# Nanobody design against a phage gp6-like head-tail connector protein

Target, phage gp6-like head-tail connector protein: MCSNKLLDKKPLSVPDQEPVDLESVKEFMNVDFDEKNNTISSLIIAARTLLEDKYDIGIVKKRLQVVVDNSCGGIELPGFPVSNISAVDKDGAVVDLNTIGGDVVYVESPCSCYLKISYDSGYEIADVPEVYKTAIKEQVTWMFSNLNDVEVAKTIAPLAEVNLLPYRRNGFGVFL

Starting nanobody (numbered sequentially, not by an antibody scheme): EVQLVESGGGLVQAGGSLRLSCVASGIDVENAYMAWYRQPPGNERDWVATIVGDITKYADSVKGRFTVSRDNAKNTLYLQMNSLEPEDTATYYCWDFVNSIWGQGTLVTVSS

Predicted complex (target, then binder):
Amino acid sequence: MCSNKLLDKKPLSVPDQEPVDLESVKEFMNVDFDEKNNTISSLIIAARTLLEDKYDIGIVKKRLQVVVDNSCGGIELPGFPVSNISAVDKDGAVVDLNTIGGDVVYVESPCSCYLKISYDSGYEIADVPEVYKTAIKEQVTWMFSNLNDVEVAKTIAPLAEVNLLPYRRNGFGVFL
Amino acid sequence: EVQLVESGGGLVQAGGSLRLSCVASGIDVENAYMAWYRQPPGNERDWVATIVGDITKYADSVKGRFTVSRDNAKNTLYLQMNSLEPEDTATYYCWDFVNSIWGQGTLVTVSS
Repeated sequence: MCSNKLLDKKPLSVPDQEPVDLESVKEFMNVDFDEKNNTISSLIIAARTLLEDKYDIGIVKKRLQVVVDNSCGGIELPGFPVSNISAVDKDGAVVDLNTIGGDVVYVESPCSCYLKISYDSGYEIADVPEVYKTAIKEQVTWMFSNLNDVEVAKTIAPLAEVNLLPYRRNGFGVFL
Repeated sequence: EVQLVESGGGLVQAGGSLRLSCVASGIDVENAYMAWYRQPPGNERDWVATIVGDITKYADSVKGRFTVSRDNAKNTLYLQMNSLEPEDTATYYCWDFVNSIWGQGTLVTVSS
């Protein structure tokens, strides 16, 4: 009897580039000097990753893998939007999946108690919504202003939260 | 898999020095947003120092005595602790922001 649980979730790749560049973030922050360029570049990565995790969304394209104990239901993959979905069973054999609604996958009968699903999460750089880019810049600004207090820096910037709350996903789900 | 392994703790006299190491795997320390924390016996975990890009920051209680650095070739973060005081006795942890992971910690005991 399968438990219909998410057993594992991990990245298989890192993004090739970030959806905002250093100069656009510096302009947003009103920074006109170069001494903190490496710091701001590192904060862009941290901000994007934090927002993706907090809201269970995909901002920039990367490869993800989930392992599920799925019997006979549809699966809602985390990190919407999703694409290029493939799956194998416990023996490594390819399992054909059908997609419903963009991020829900369906496994034909007979059911499998083990699926390893690999897929792309997020947008191509050119297609990243402007609201996501603005939220990243807001989050970088927040982190940069709070580097003396990591507990504050790792919270969501108020303006980023206002912009992103409508886009929050429910995370992994299985629909019977 | 991302892992952080602290080492270099031990018993040291007040006024002494010790260097802690945090060896990372699965991330590059050069580009990481990382921190050192410490947990004194019976107390909550306290922030000690942060390194992100070209910025280092320190808690007031350690400023001037502790220095964070990294060796990118060894993928290792260091905490150099000088002029140690009994109040510095704690388990020291390194932490990676992006992956939200901790090391197992290394115990530092400073005797008077």

All structures and binding outcomes here are a model's predictions rather than measurements.

## Trial 1: p.Tyr33Phe

Binder Tyr33, in CDR1, rests against target Leu43 and Leu147. With its hydroxyl removed, the design ranks about level with the starting nanobody, which remains the baseline. Phe33 touches the same two leucines, suggesting that the ring does the work.

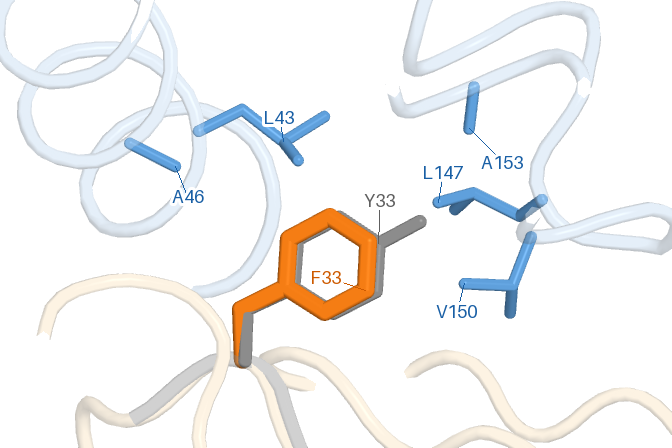
The p.Tyr33Phe swap with target Leu43, Leu147 and Val150, showing the old side chain in gray, the new one in orange and target residues in blue. In every panel, a dashed line is a polar contact in that particular model; the description keeps to bonds found in a majority of the models.

## Trial 2: p.Asp54Leu

Binder Asp54, in CDR2, lies against target Asn38, hydrogen-bonds to it and makes a backbone hydrogen bond with target Thr39. Leucine brings a large predicted loss and is dropped. The model finds no reliable placement for the variant. Leucine is similar in shape but has no side-chain oxygens, so it probably leaves Asn38 without a polar partner.

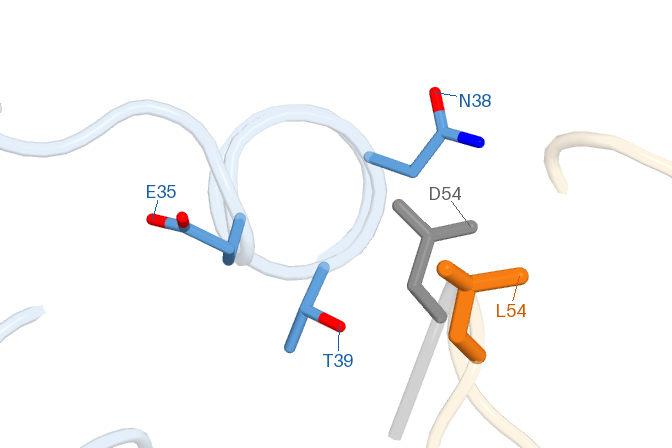
The p.Asp54Leu swap with target Glu35, Asn38 and Thr39.

## Trial 3: p.Gly53Ser

Binder Gly53, in CDR2, only grazes target Asn38, Thr39 and Ser42. The serine variant ranks far lower, so glycine stays. Its binding position is uncertain. There may be no room for a side chain, or the loop may need a backbone conformation that glycine adopts most easily.

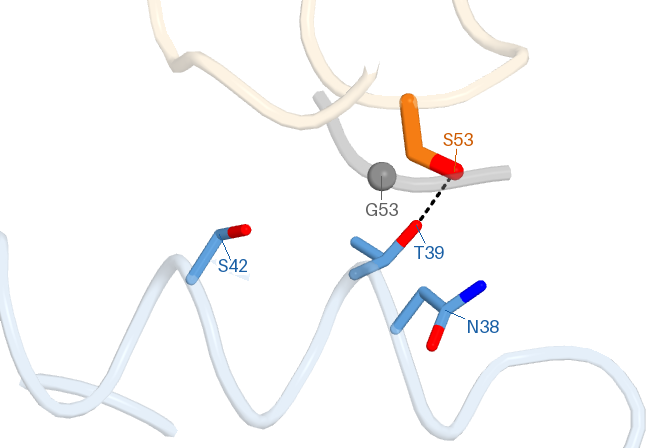
The p.Gly53Ser swap with target Asn38, Thr39 and Ser42.

## Trial 4: p.Tyr33Arg

This swap puts a flexible, charged side chain where the ring of binder Tyr33 meets target Leu43 and Leu147. The design is predicted to bind much worse and is set aside. No dependable complex emerges. Since phenylalanine is tolerated, the likely cost is exchanging an aromatic surface for a charge that leucines cannot compensate.

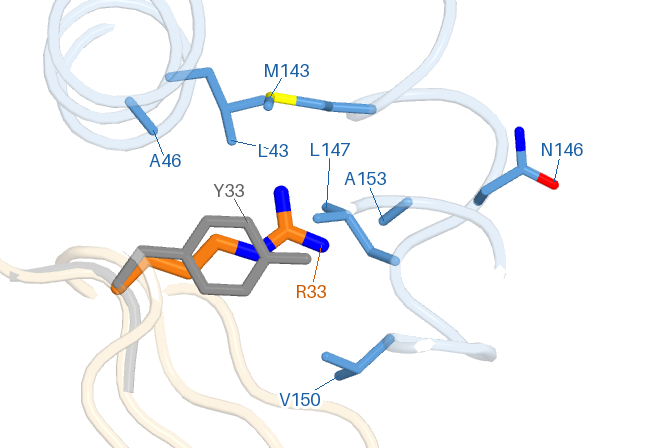
The p.Tyr33Arg variant laid onto the baseline pose, with target Leu43, Leu147 and Val150.

## Trial 5: p.Trp95Phe

Binder Trp95, at the base of CDR3, leans on target Val150 and Lys154. The smaller ring ranks lower, and the baseline is unchanged. The model cannot place this variant with confidence, but tryptophan's broad double ring may cover the valine and the lysine's hydrocarbon stem better than a single ring does.

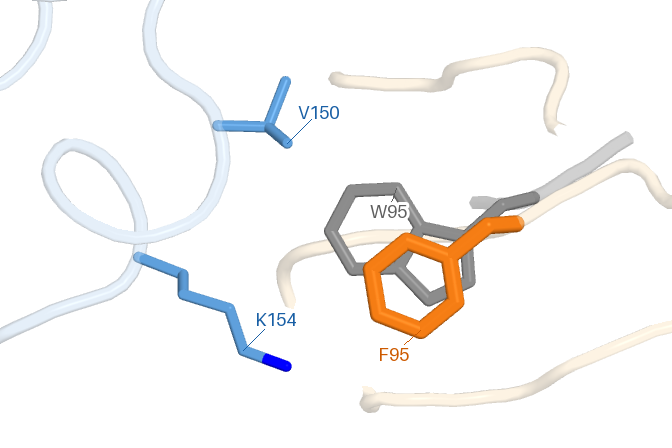
The p.Trp95Phe swap with target Val150 and Lys154.

## Trial 6: p.Phe97Tyr

Binder Phe97, in CDR3, contacts target Ala46, Leu50, Met143 and Lys154. By the model, the tyrosine variant is much less likely to bind, and it is not kept. It has no well-defined pose. The added hydroxyl lengthens an already bulky side chain and adds polarity, either of which could be unwelcome on this mostly nonpolar patch.

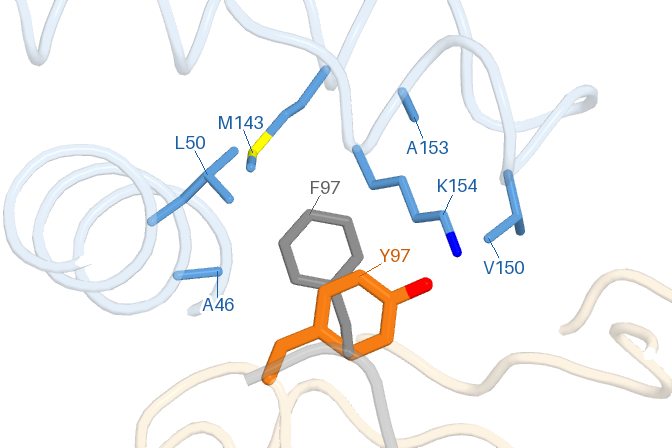
The p.Phe97Tyr swap with target Ala46, Leu50, Met143 and Lys154.

## Trial 7: p.Val52Ser

Binder Val52, in CDR2, nestles against target Thr39, Leu43 and Leu147 and forms a backbone hydrogen bond with Thr39. A large predicted loss follows the swap, so valine is retained. The variant's placement is unreliable. Serine is smaller and polar, and presumably cannot supply the hydrophobic contact with the two leucines.

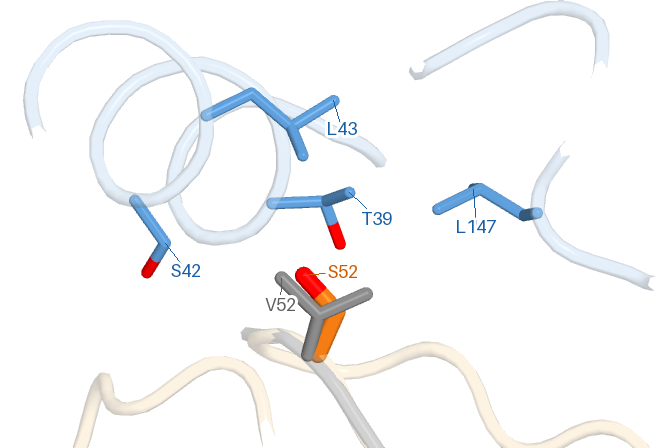
The p.Val52Ser swap with target Thr39, Leu43 and Leu147.

## Trial 8: p.Thr50Ile

Binder Thr50, in CDR2, makes only light contact with target Leu147 and Val150. Isoleucine ranks far lower and is discarded. The model does not settle on a complex, and the old contacts offer little explanation. Although the neighbors are hydrophobic, the extra bulk may not fit, or the threonine hydroxyl may support the nanobody's own structure.

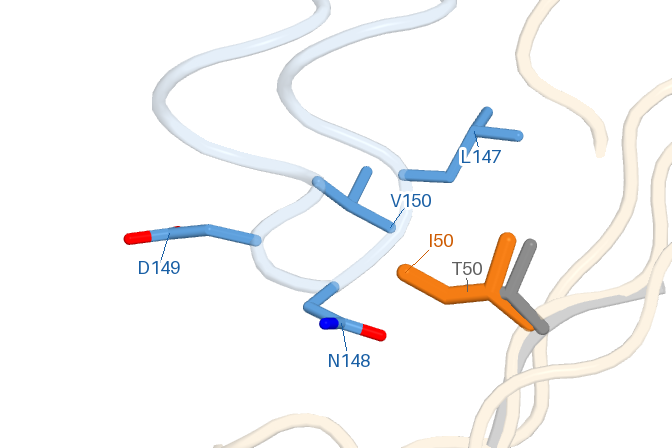
The p.Thr50Ile variant laid onto the baseline pose, with target Leu147, Asn148 and Val150.

## Trial 9: p.Val52Phe

Here an aromatic ring replaces binder Val52, which sits against target Thr39, Leu43 and Leu147. The design is predicted to bind far worse, leaving the baseline as it is. No convincing pose is found. Taken with the serine result, this suggests a snug site that needs a nonpolar side chain but has no space for a ring.

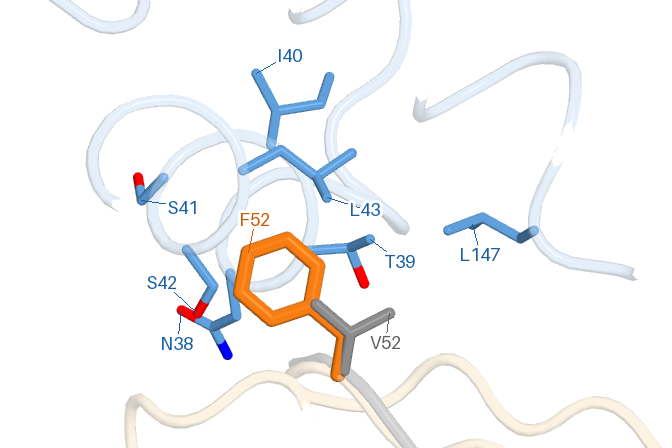
The p.Val52Phe variant laid onto the baseline pose, with target Thr39, Ser42, Leu43 and Leu147.

## Trial 10: p.Phe97Val

The ring of binder Phe97, which touches target Ala46, Leu50, Met143 and Lys154, gives way to a short branched side chain. The result is a predicted gain, and this design becomes the baseline.

Val97 itself contacts only target Val150, but the interface shifts around it. Binder Asn31 now meets target Ile45, binder Tyr33 reaches target Val150, and binder Val98 reaches target Leu50. Binder Asn31 loses its backbone hydrogen bond with target Ser42, and binder Trp47 loses contact with target Asn148. Removing the ring plausibly lets neighboring residues settle onto the target's helices, so a residue with fewer contacts of its own can serve the whole interface better.

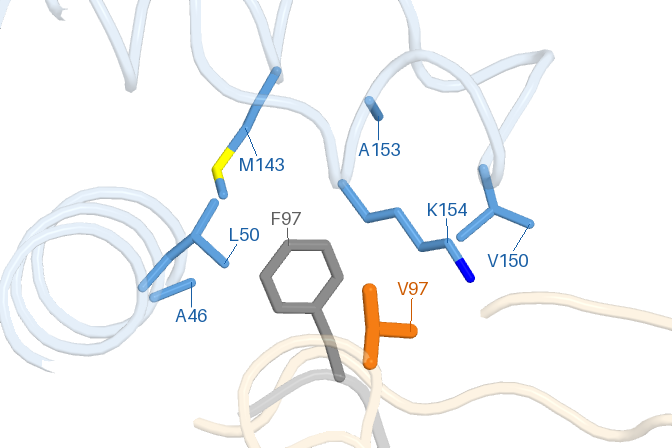
The p.Phe97Val swap with target Ala46, Leu50, Met143, Val150 and Lys154.

## Trial 11: p.Val98His

In the new baseline, binder Val98 of CDR3 lies on target Ala46, Thr49 and Leu50, all on one helix. Histidine ranks far lower and is not carried forward. The model is unsure where this variant sits. A larger, polar ring is probably a poor match for a surface made largely of methyl groups.

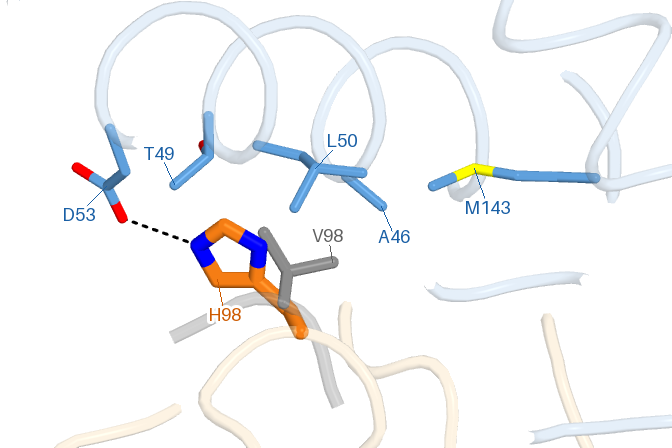
The p.Val98His swap with target Ala46, Thr49 and Leu50.

## Trial 12: p.Val98Ile

This swap adds one carbon to binder Val98, at its contact with target Ala46, Thr49 and Leu50. The design is predicted to bind worse, so Val98 stays. Ile98 touches the same three residues, and the contacts alone do not explain the loss. Together with the histidine result, it hints that valine already fills the available space.

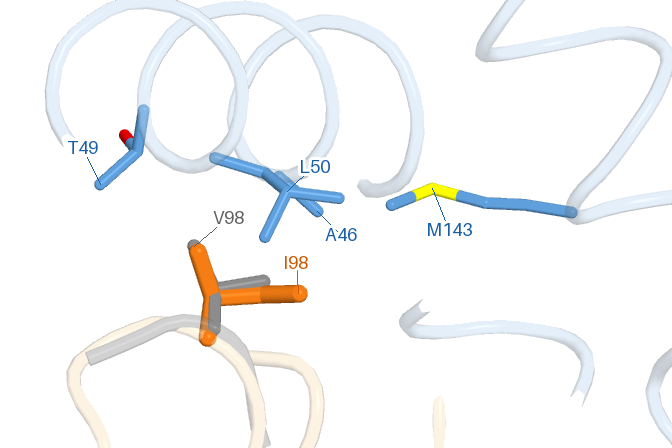
The p.Val98Ile swap with target Ala46, Thr49 and Leu50.

## Trial 13: p.Ile55Phe

Binder Ile55, in CDR2, touches target Lys36, Thr39 and Leu147 in the baseline. Phenylalanine gives a large predicted gain and joins Val97 in the new baseline.

Phe55 rests on target Leu147 and makes a backbone hydrogen bond with target Thr39, but no longer packs against Lys36. Nearby, binder Thr50 gains contact with target Val150, while binder Lys57 loses its contact with Leu147. The flat ring may cover the leucine better and seat CDR2 more favorably, though these modest changes only partly account for so large a gain.

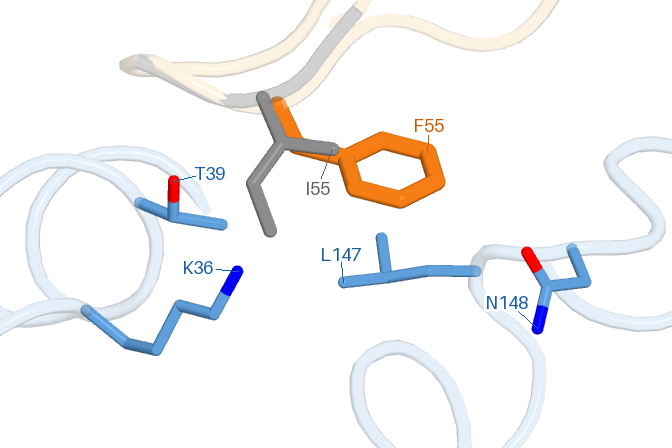
The p.Ile55Phe swap with target Lys36, Thr39, Leu147 and Asn148.

## Trial 14: p.Gly53Tyr

A large aromatic side chain is introduced at binder Gly53, which just brushes target Asn38, Thr39 and Ser42. This variant is far less likely to bind, by the model, and is dropped. It lacks a trustworthy pose. With both serine and tyrosine faring badly, the position appears to need glycine, whether for close approach or for loop shape.

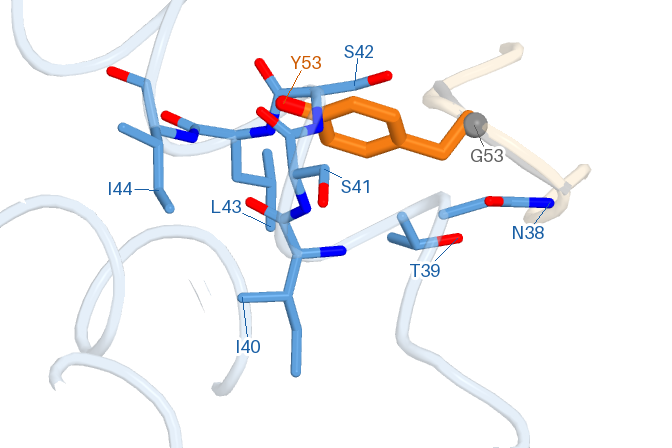
The p.Gly53Tyr variant laid onto the baseline pose, with target Asn38, Thr39, Ser42 and Leu43.

## Trial 15: p.Asn99Arg

Binder Asn99, in CDR3, is only marginally in touch with target Thr49 and Asp53. Arginine ranks higher and enters the baseline alongside Phe55 and Val97. Arg99 lies against Thr49, probably helped by its longer reach. Its positive charge may also suit the nearby Asp53, although no salt bridge is predicted.

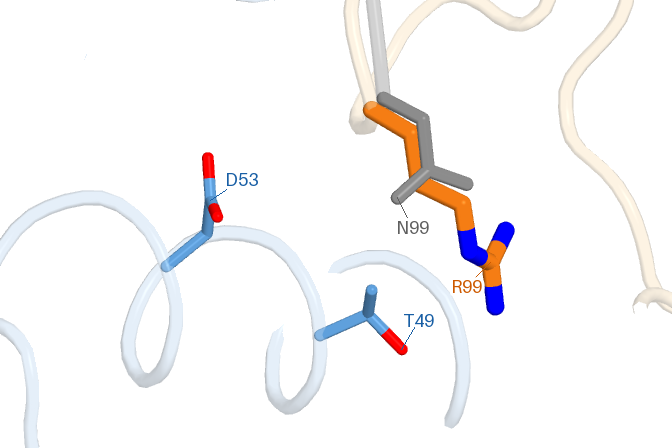
The p.Asn99Arg swap with target Thr49 and Asp53.

## Trial 16: p.Tyr33Phe

The swap from trial 1 returns in a changed setting, where binder Tyr33 touches target Leu43, Ala46, Val150 and Ala153. Predicted binding is essentially unchanged, and the baseline keeps tyrosine. Phe33 holds all four contacts and adds target Leu147. The hydroxyl again seems dispensable, and an additional contact does not by itself improve the ranking.

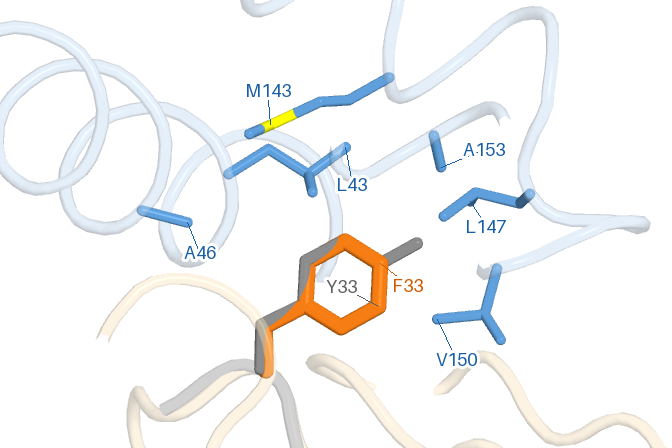
The p.Tyr33Phe swap with target Leu43, Ala46, Leu147, Val150 and Ala153.

## Trial 17: p.Val97Tyr

Binder Val97 touches target Val150 and Lys154 in the current baseline. With tyrosine in its place the design ranks far lower, so valine is kept.

Tyr97 contacts the same two residues, but its neighbors lose ground. Binder Tyr33 parts from target Val150 and Ala153, and binder Trp95 from target Lys154. Binder Glu1 also comes close to the like-charged target Asp8. The ring likely props the surfaces apart, which fits valine outranking both aromatic residues at this position.

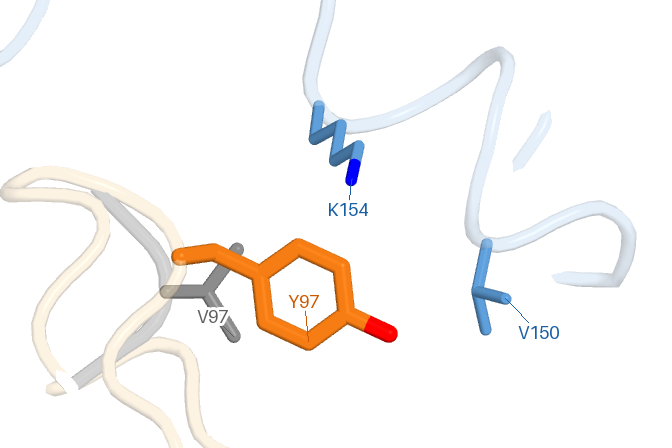
The p.Val97Tyr swap with target Val150 and Lys154.

## The best design

The best design is the baseline from trial 15, carrying p.Ile55Phe + p.Phe97Val + p.Asn99Arg. It ranks far higher than the starting nanobody, and the model is confident in its interface.

Final sequence: EVQLVESGGGLVQAGGSLRLSCVASGIDVENAYMAWYRQPPGNERDWVATIVGDFTKYADSVKGRFTVSRDNAKNTLYLQMNSLEPEDTATYYCWDVVRSIWGQGTLVTVSS

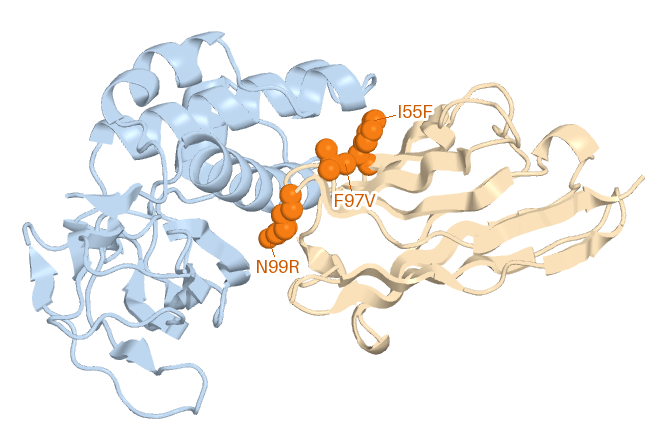
The whole final complex, with the target in pale blue, the binder in pale orange and the side chains that differ from the start as orange spheres.

## What this target wants from a binder

The predictions favor closely fitted nonpolar side chains over the target's helical surface at Leu43, Ala46, Leu50, Val150 and Ala153, and over its loop residue Leu147. On the binder, that means an aromatic ring at 33, either tyrosine or phenylalanine, tryptophan at 95, and compact valines at 52, 97 and 98. Position 55 is where a ring brings a large predicted gain, with phenylalanine lying on target Leu147.

Around this core, the model favors keeping binder Gly53 and Asp54, with CDR2 hydrogen-bonded to target Asn38 and Thr39. It prefers threonine to isoleucine at binder position 50, and arginine to asparagine at 99, beside target Thr49. Binder Tyr37 hydrogen-bonds to target Glu151 and binder Trp47 contacts target Val150, but neither binder residue is varied, so their importance is untested.

The predictions argue against extra bulk at binder positions 50, 52, 53, 97 and 98, a charge at 33, a small polar residue at 52, a smaller ring at 95 and a nonpolar replacement for Asp54. Fit appears to matter more than added hydrophobic surface, so judge each swap by its effect on its neighbors as well as by its own contacts.